# Fitting an antibody to a PepSY-like domain

A phenylalanine sits on a strand of the beta-lactamase-inhibitor-like PepSY-like domain-containing protein from Flavihumibacter petaseus, where aromatic rings from both chains of an antibody Fv meet it. That protein is our target, and the Fv is our starting binder.

Target: MQACSQDTEIDLKESDVPPDVVAAFKGKHPTARNVEWEAEKKGGQFYFEADFEEDSLELEVKLAPDGSFLK

Starting binder: VH: QVQLVESGGGLVKPGGSLRLSCAASGFTFSGNQMNWVRQAPGKGLEWVGRIYYKAHGGTTDHAAPVKGRFAISRDDSENTLYLQMNSLKTEDTAVYYCTTPLYDGGMYYGFLFAVWGQGTMVTVSS VL: DIQMTQSPSSLSASVGDRVTITCRAGQSKPIFLNWYQQKPGKAPKLLIYADDNLYSGVPSRFSGSGSGTDFTLTISSLQREDFATYYCQQFNDLYSFGGGTKVEIK

Predicted starting complex, target first:
């Protein structure tokens, strides 16, 4: 029997992401393209992750549910 | 106070139609996904469908048993969610709840049902 | 649709008992699992979200755990107000509920 909750990653449509999180992301990364969202639970911490392209780079950022950036 | 109040339930014959309403207050209705969940008497909860907020096209999804027969719509100027039920069957008899994924100080999460109305009863019987 | 099998369908318990309720997903796709409490004639109330996070205002005797396809709701010391029906609900794009577990006084 598994003992504990495990890490979870679920792909989200942008429409499943809290609007305040999407707004915070777009405000900091207004030129981001090909944005892909996930909801993640890792190490007991829940957050949203955006994977995107900006200035020819592939980047990712993590946001707390309140729209604040992590790391 | 966040509040959802359903209305429009009643007795209807098989093959008939009924329109349910859900009046919302205490939050920004136009920025929230809305859902319908039903419960047949003495039975469990069953998701019926959802409607996204208008900034994302207001698209809808429905559970398989009601697809093509039920339609979800919203009127953001009246803070009201609707469920149009057509071609009703006896197995559609249930209490119908509207619910929204407000979370933790009003923040929106698309995967949970935090706020519920009290429900409205629909009875489909000949 | 991911089918959720909830067990047991009912149980009898006394105040103070440790109660365990399980949900199993019929597919191995990743999901978030939520738990709800419902009393007769009332709307459901959210207890646990995203597997093991306690919703605001919910007593700490409620806890969630699980991995992959197997999830558990635990009530560490059952109280009189906990006699109710409990539902799990999965999310991965769409939603589905388990069949419910009625917790009754012994």

The phenylalanine is F46. Target residues carry no prefix, while H: and L: mark the binder's heavy and light chains, each numbered sequentially rather than by an antibody scheme. The heavy chain covers the stretch from E14 to P19, and the light chain faces strand residues including I10, A39 and K41. Every structure and outcome here is computed, not measured.

## Design 1: H:Q33W + H:H56Y

What do larger aromatics in CDR-H1 and CDR-H2 do?

Result: Predicted affinity is higher, and this becomes the running best. Where glutamine only grazes D16, H:W33 lies against D16, V17 and P18 and hydrogen-bonds to the S15 backbone. H:Y56 keeps histidine's packing and adds a hydrogen bond to E14. Each offers a broad ring with a hydrogen-bond donor, so either could explain the gain.

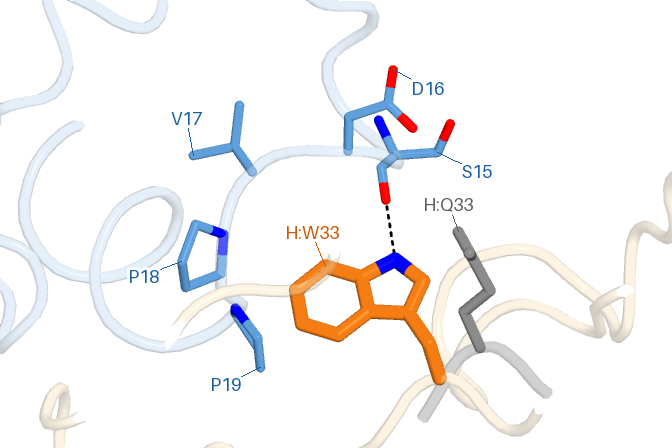
H:Q33W beside S15 to P19, with the old side chain gray, the new one orange and target residues blue. In every panel, a dashed line is a polar contact in that particular model; a bond that most other predictions lack is treated as absent in the text.

## Design 2: H:R50L + H:Y53T + L:D52S

What happens when two charges and a ring are removed?

Result: The design is predicted to bind more weakly and is set aside. Leucine loses the H:R50 salt bridge to D16. Threonine hardly reaches P19 and lacks tyrosine's bond to the V17 backbone, while L:S52 reduces a salt bridge with K41 to a hydrogen bond.

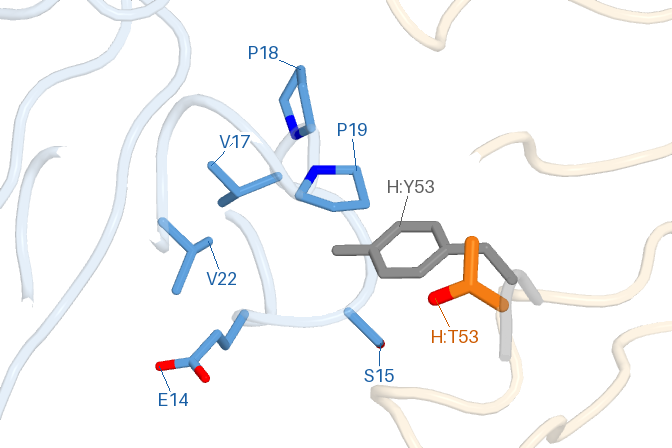
H:Y53T near V17, P18 and P19.

## Design 3: H:R50Y + H:Y56F + H:F111M

How does the heavy chain take a reshuffling of its rings?

Result: Computed binding goes down, so the running best stands. H:Y50 bonds to S15 instead of pairing with D16. Lacking a hydroxyl, H:F56 leaves E14 for V22 and A23, and methionine does not maintain the H:F111 contact with F46.

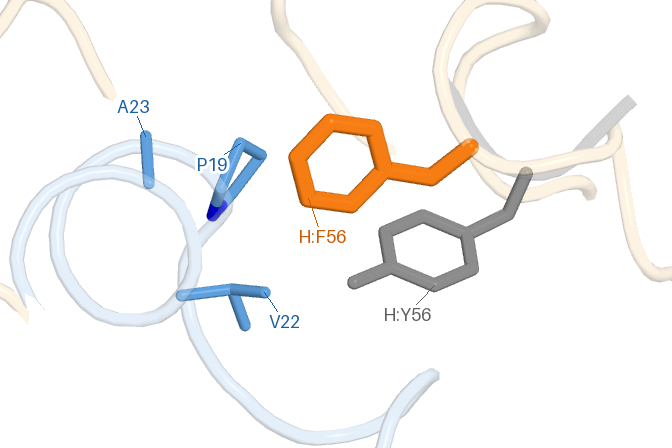
H:Y56F near V22 and A23, with the old binder overlaid on the new pose.

## Design 4: H:W33L + H:R50E

Can leucine and glutamate stand in for tryptophan and arginine?

Result: Predicted affinity is far lower, and neither is kept. Both positions lose steady contact with the target. Leucine probably cannot cover the surface that tryptophan does, and glutamate is the opposite of the charge that D16 attracts.

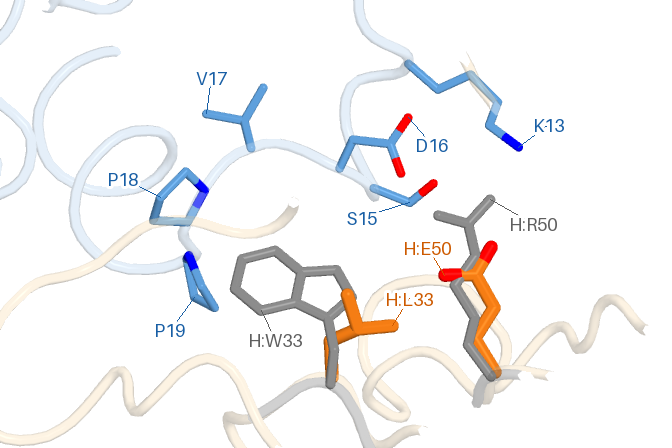
H:W33L + H:R50E facing K13 and S15 to P19.

## Design 5: H:Y103V + L:F32G + L:N53D

What if two aromatics shrink while CDR-L2 gains an acid?

Result: This design is predicted to bind far worse and is dropped. In the running best, H:Y103 covers P18 to D20 and hydrogen-bonds to D20 and the P65 backbone, while L:F32 spans T8, I10, A39, K41 and F46. L:N53 merely brushes K41. Losing the rings is a plausible cause, but the variant cannot be placed reliably on the target.

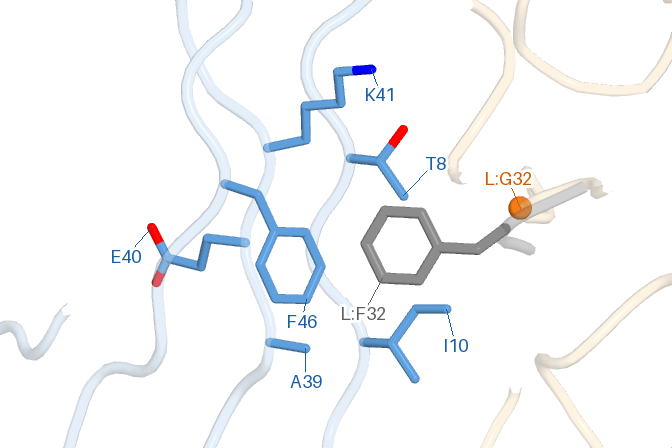
L:F32G near I10, A39 and F46, with the variant overlaid on the earlier pose.

## Design 6: H:F111D + L:P30L + L:I31Y

How does an acid in CDR-H3 combine with a bulkier CDR-L1?

Result: Computed binding goes down sharply, leaving the running best in place. The replacements remove the ring touching F46 and the proline touching I10, and enlarge a marginal neighbor of T8. A charge near F46 could be costly to bury, though the new pose is too uncertain to tell.

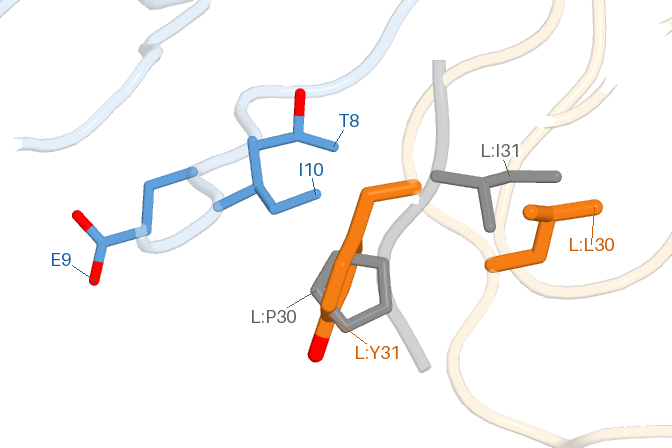
L:P30L + L:I31Y beside T8, E9 and I10.

## Design 7: H:G58Y + H:Y108F + L:I31V

Do replacements at the fringe of the interface matter?

Result: The design is predicted to bind more tightly and becomes the running best. H:Y58, like glycine, has no stable target contact, H:F108 begins to brush P18, and L:V31 skims T8. The H:Y53 bond to V17 and the L:D93 salt bridge to K13 disappear, so the contacts do not explain the gain.

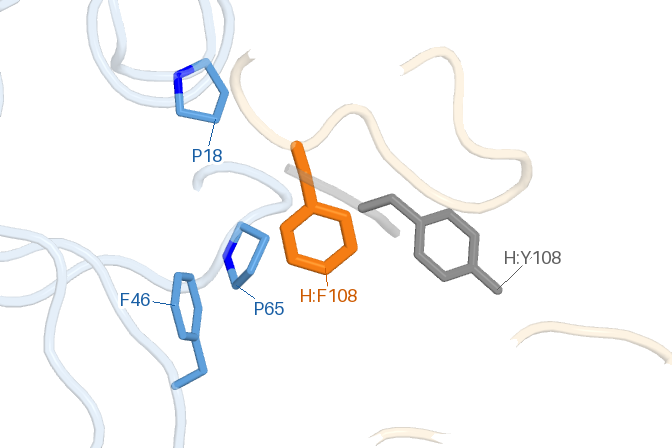
H:Y108F near P18, F46 and P65.

## Design 8: L:F32Y + L:D52W

What comes of placing tyrosine and tryptophan around K41?

Result: The pair is predicted to destabilize the complex and is discarded. L:Y32 adds hydrogen bonds to the T8 and A39 backbones. L:W52 rests on K41 and G44 but gives up its salt bridge. Although L:D51 now pairs with K41, the L:A50 backbone loses its bond to that lysine.

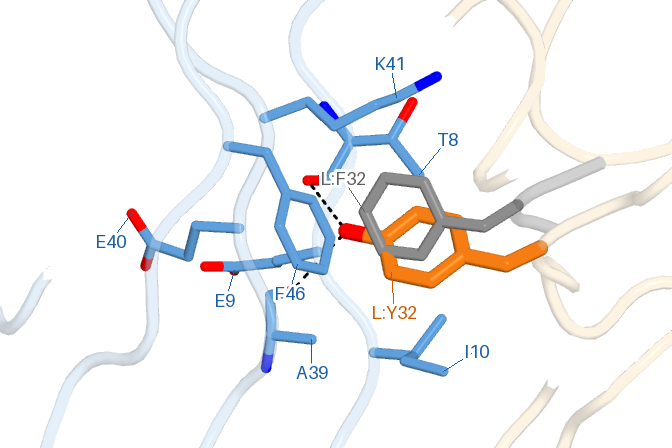
L:F32Y among T8, A39, K41 and F46.

## Design 9: H:Y109H

Does a smaller ring change things next to F46?

Result: Predicted affinity is about the same, and tyrosine stays. Histidine preserves the packing on F46 and F48 and also touches P18, suggesting that either ring serves here.

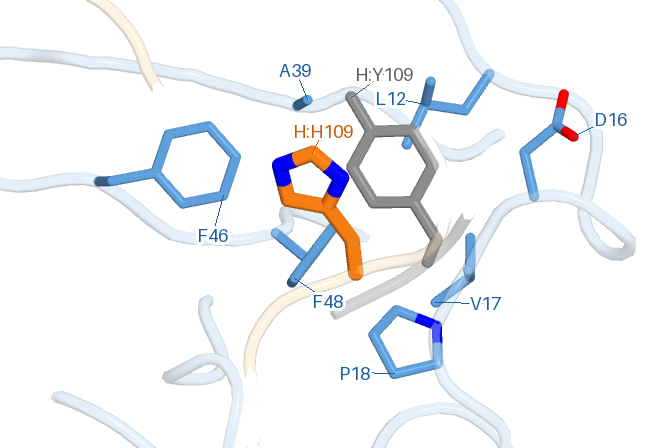
H:Y109H near P18, F46 and F48.

## Design 10: H:Y52R + L:N92R

What does an added arginine in each chain do?

Result: The design is predicted to bind worse and is not kept. H:R52 gains a salt bridge to D16 and a bond to S15, but loses tyrosine's packing on D16. L:R92 touches I10, as asparagine does. The cost of stripping water from the new charges may outweigh the bridge.

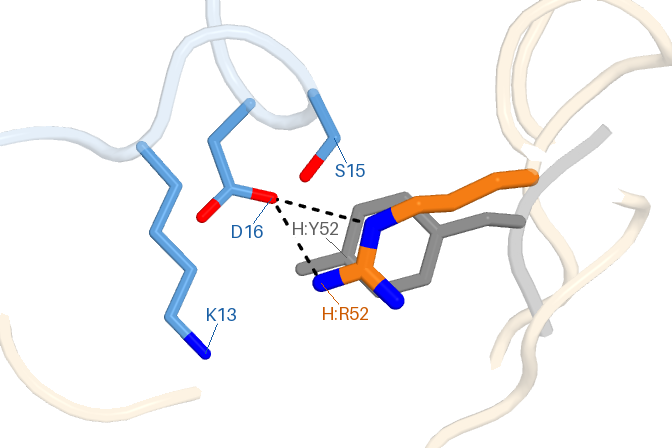
H:Y52R beside K13, S15 and D16.

## Design 11: H:Y52F + L:D93E

What about removing a hydroxyl and lengthening an acid?

Result: Computed binding holds roughly level, and the running best is unchanged. H:F52 stays against S15 but lets go of D16, and L:E93 loses a faint contact with K13. The hydroxyl's bond to D16 seems dispensable in this setting.

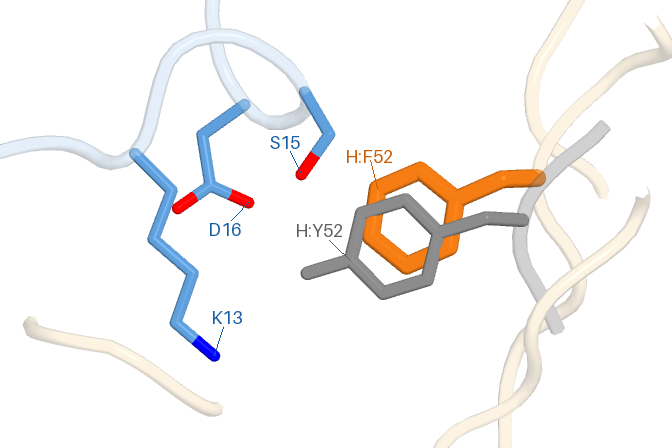
H:Y52F beside K13, S15 and D16.

## Design 12: L:F32Y

How does this tyrosine fare alone?

Result: Predicted affinity hardly moves, so phenylalanine remains. Tyrosine keeps most of the packing and bonds to the T8, A39 and K41 backbones, perhaps only replacing bonds to water. This points to L:D52W as the likely liability in design 8.

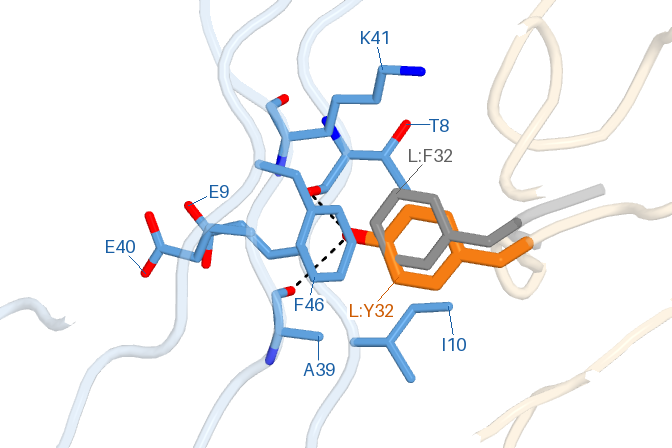
L:F32Y with T8, I10, A39, K41 and F46.

## Design 13: H:G110H + L:F91V + L:N92Q

Can bulk move from CDR-L3 to CDR-H3?

Result: The design is predicted to bind much more weakly and is rejected. H:H110 packs against D16 and bonds to its backbone, but H:R50 loses its salt bridge there. L:V91 gives up L12, and both it and L:Q92 scarcely reach I10. Either the broken charge pair or the lost hydrophobic cover could be responsible.

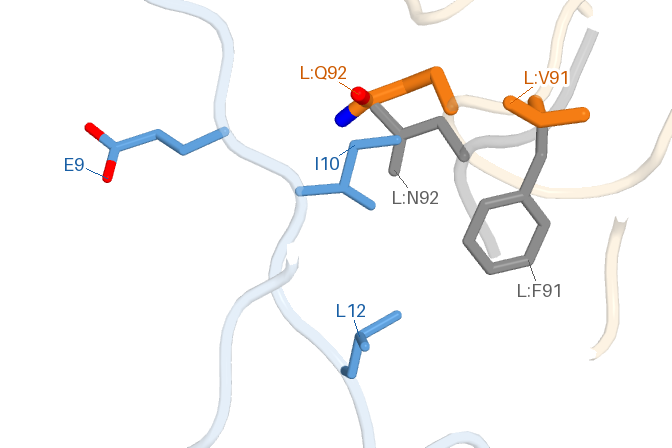
L:F91V + L:N92Q near I10 and L12.

## Design 14: H:G31R

What happens when a CDR-H1 glycine becomes arginine?

Result: Computed binding goes up, giving a new running best. Glycine makes no lasting contact, whereas the long, positive arginine reaches D20 to form a salt bridge. That is the likeliest reason, although H:D61 also pairs with K13 and H:Y103 settles against P18 and P19.

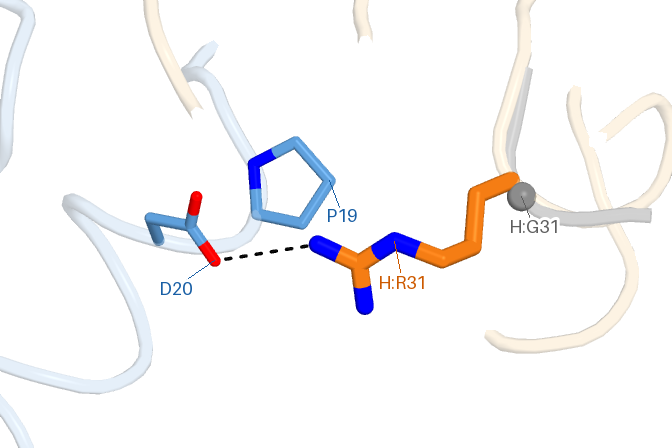
H:G31R beside P19 and D20.

## Design 15: H:Y52K + H:Y53I + H:F111N

Can nonaromatic side chains take over from three heavy-chain rings?

Result: Predicted affinity is much lower, and the rings stay. H:K52 forms a salt bridge with D16, and H:I53 still touches P19. However, H:N111 abandons L12, A39 and F46, and the bonds from H:W33 to S15 and H:Y56 to E14 vanish. Every design replacing H:F111 has lost ground, which suggests that its ring matters, though none changes it alone.

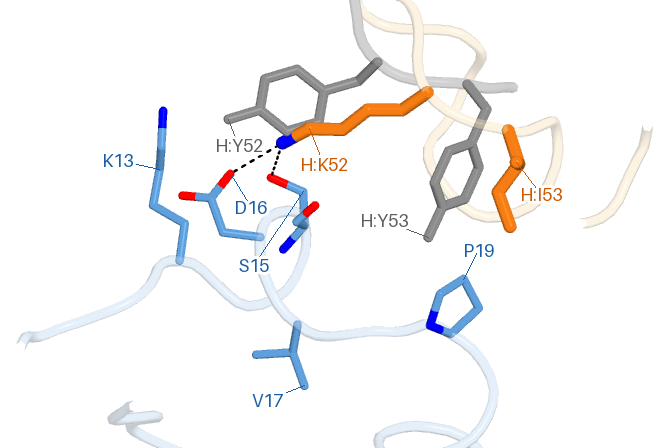
H:Y52K + H:Y53I near S15, D16 and P19.

## Design 16: H:L112G + L:N53D + L:Y55Q

How does an extra CDR-L2 acid fare alongside two smaller residues?

Result: The set is predicted to stabilize the complex and is carried forward. L:D53 turns a glancing contact with K41 into a salt bridge. The other two positions have no steady target contact before or after, but may act indirectly: H:F108 takes over from H:Y109 against F46, and L:D51 bonds to T8. L:N53D also appears in design 5, so that loss more likely reflects the missing rings.

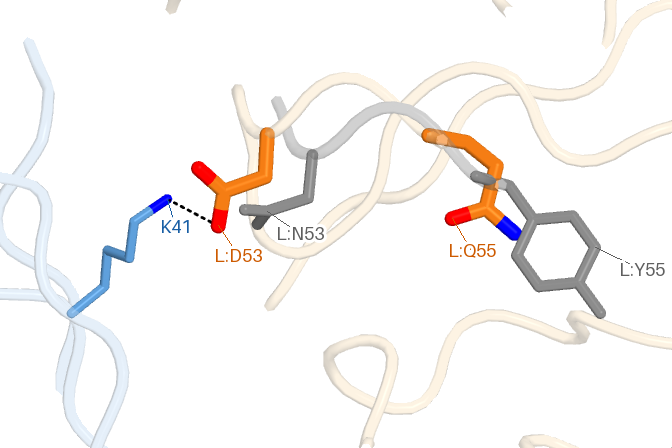
L:N53D + L:Y55Q with K41.

## The final design

Design 16 is the overall best, with a confidently modelled interface and a predicted affinity far above the start. It accumulates H:G31R + H:Q33W + H:H56Y + H:G58Y + H:Y108F + H:L112G + L:I31V + L:N53D + L:Y55Q.

Final binder: VH: QVQLVESGGGLVKPGGSLRLSCAASGFTFSRNWMNWVRQAPGKGLEWVGRIYYKAYGYTTDHAAPVKGRFAISRDDSENTLYLQMNSLKTEDTAVYYCTTPLYDGGMFYGFGFAVWGQGTMVTVSS VL: DIQMTQSPSSLSASVGDRVTITCRAGQSKPVFLNWYQQKPGKAPKLLIYADDDLQSGVPSRFSGSGSGTDFTLTISSLQREDFATYYCQQFNDLYSFGGGTKVEIK

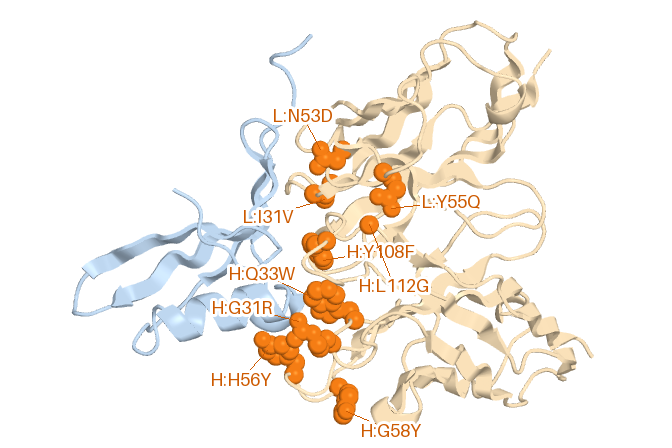
The final complex, with the target pale blue, the binder pale orange and side chains that differ from the start as orange spheres.

## What this target wants

The predictions favor aromatic cover over the target's nonpolar surface. L:F32, L:F91, H:F108 and H:F111 share the patch formed by I10, L12, A39 and F46. Along E14 to D20, they favor rings that can also donate hydrogen bonds, such as H:W33, H:Y56 and H:Y103.

Around those rings, they favor complementary charges: H:R31 for D20, H:R50 for D16, and L:D52 and L:D53 for K41. Only the benefit of H:R31 is shown in isolation.

Similar rings appear interchangeable at H:Y52, H:Y109 and L:F32. The changes to avoid, by these predictions, are trading contact rings for small or charged side chains and removing the charged partners of D16 and K41. A new hydrogen bond or salt bridge is no assurance of higher predicted affinity, especially when packing is given up for it.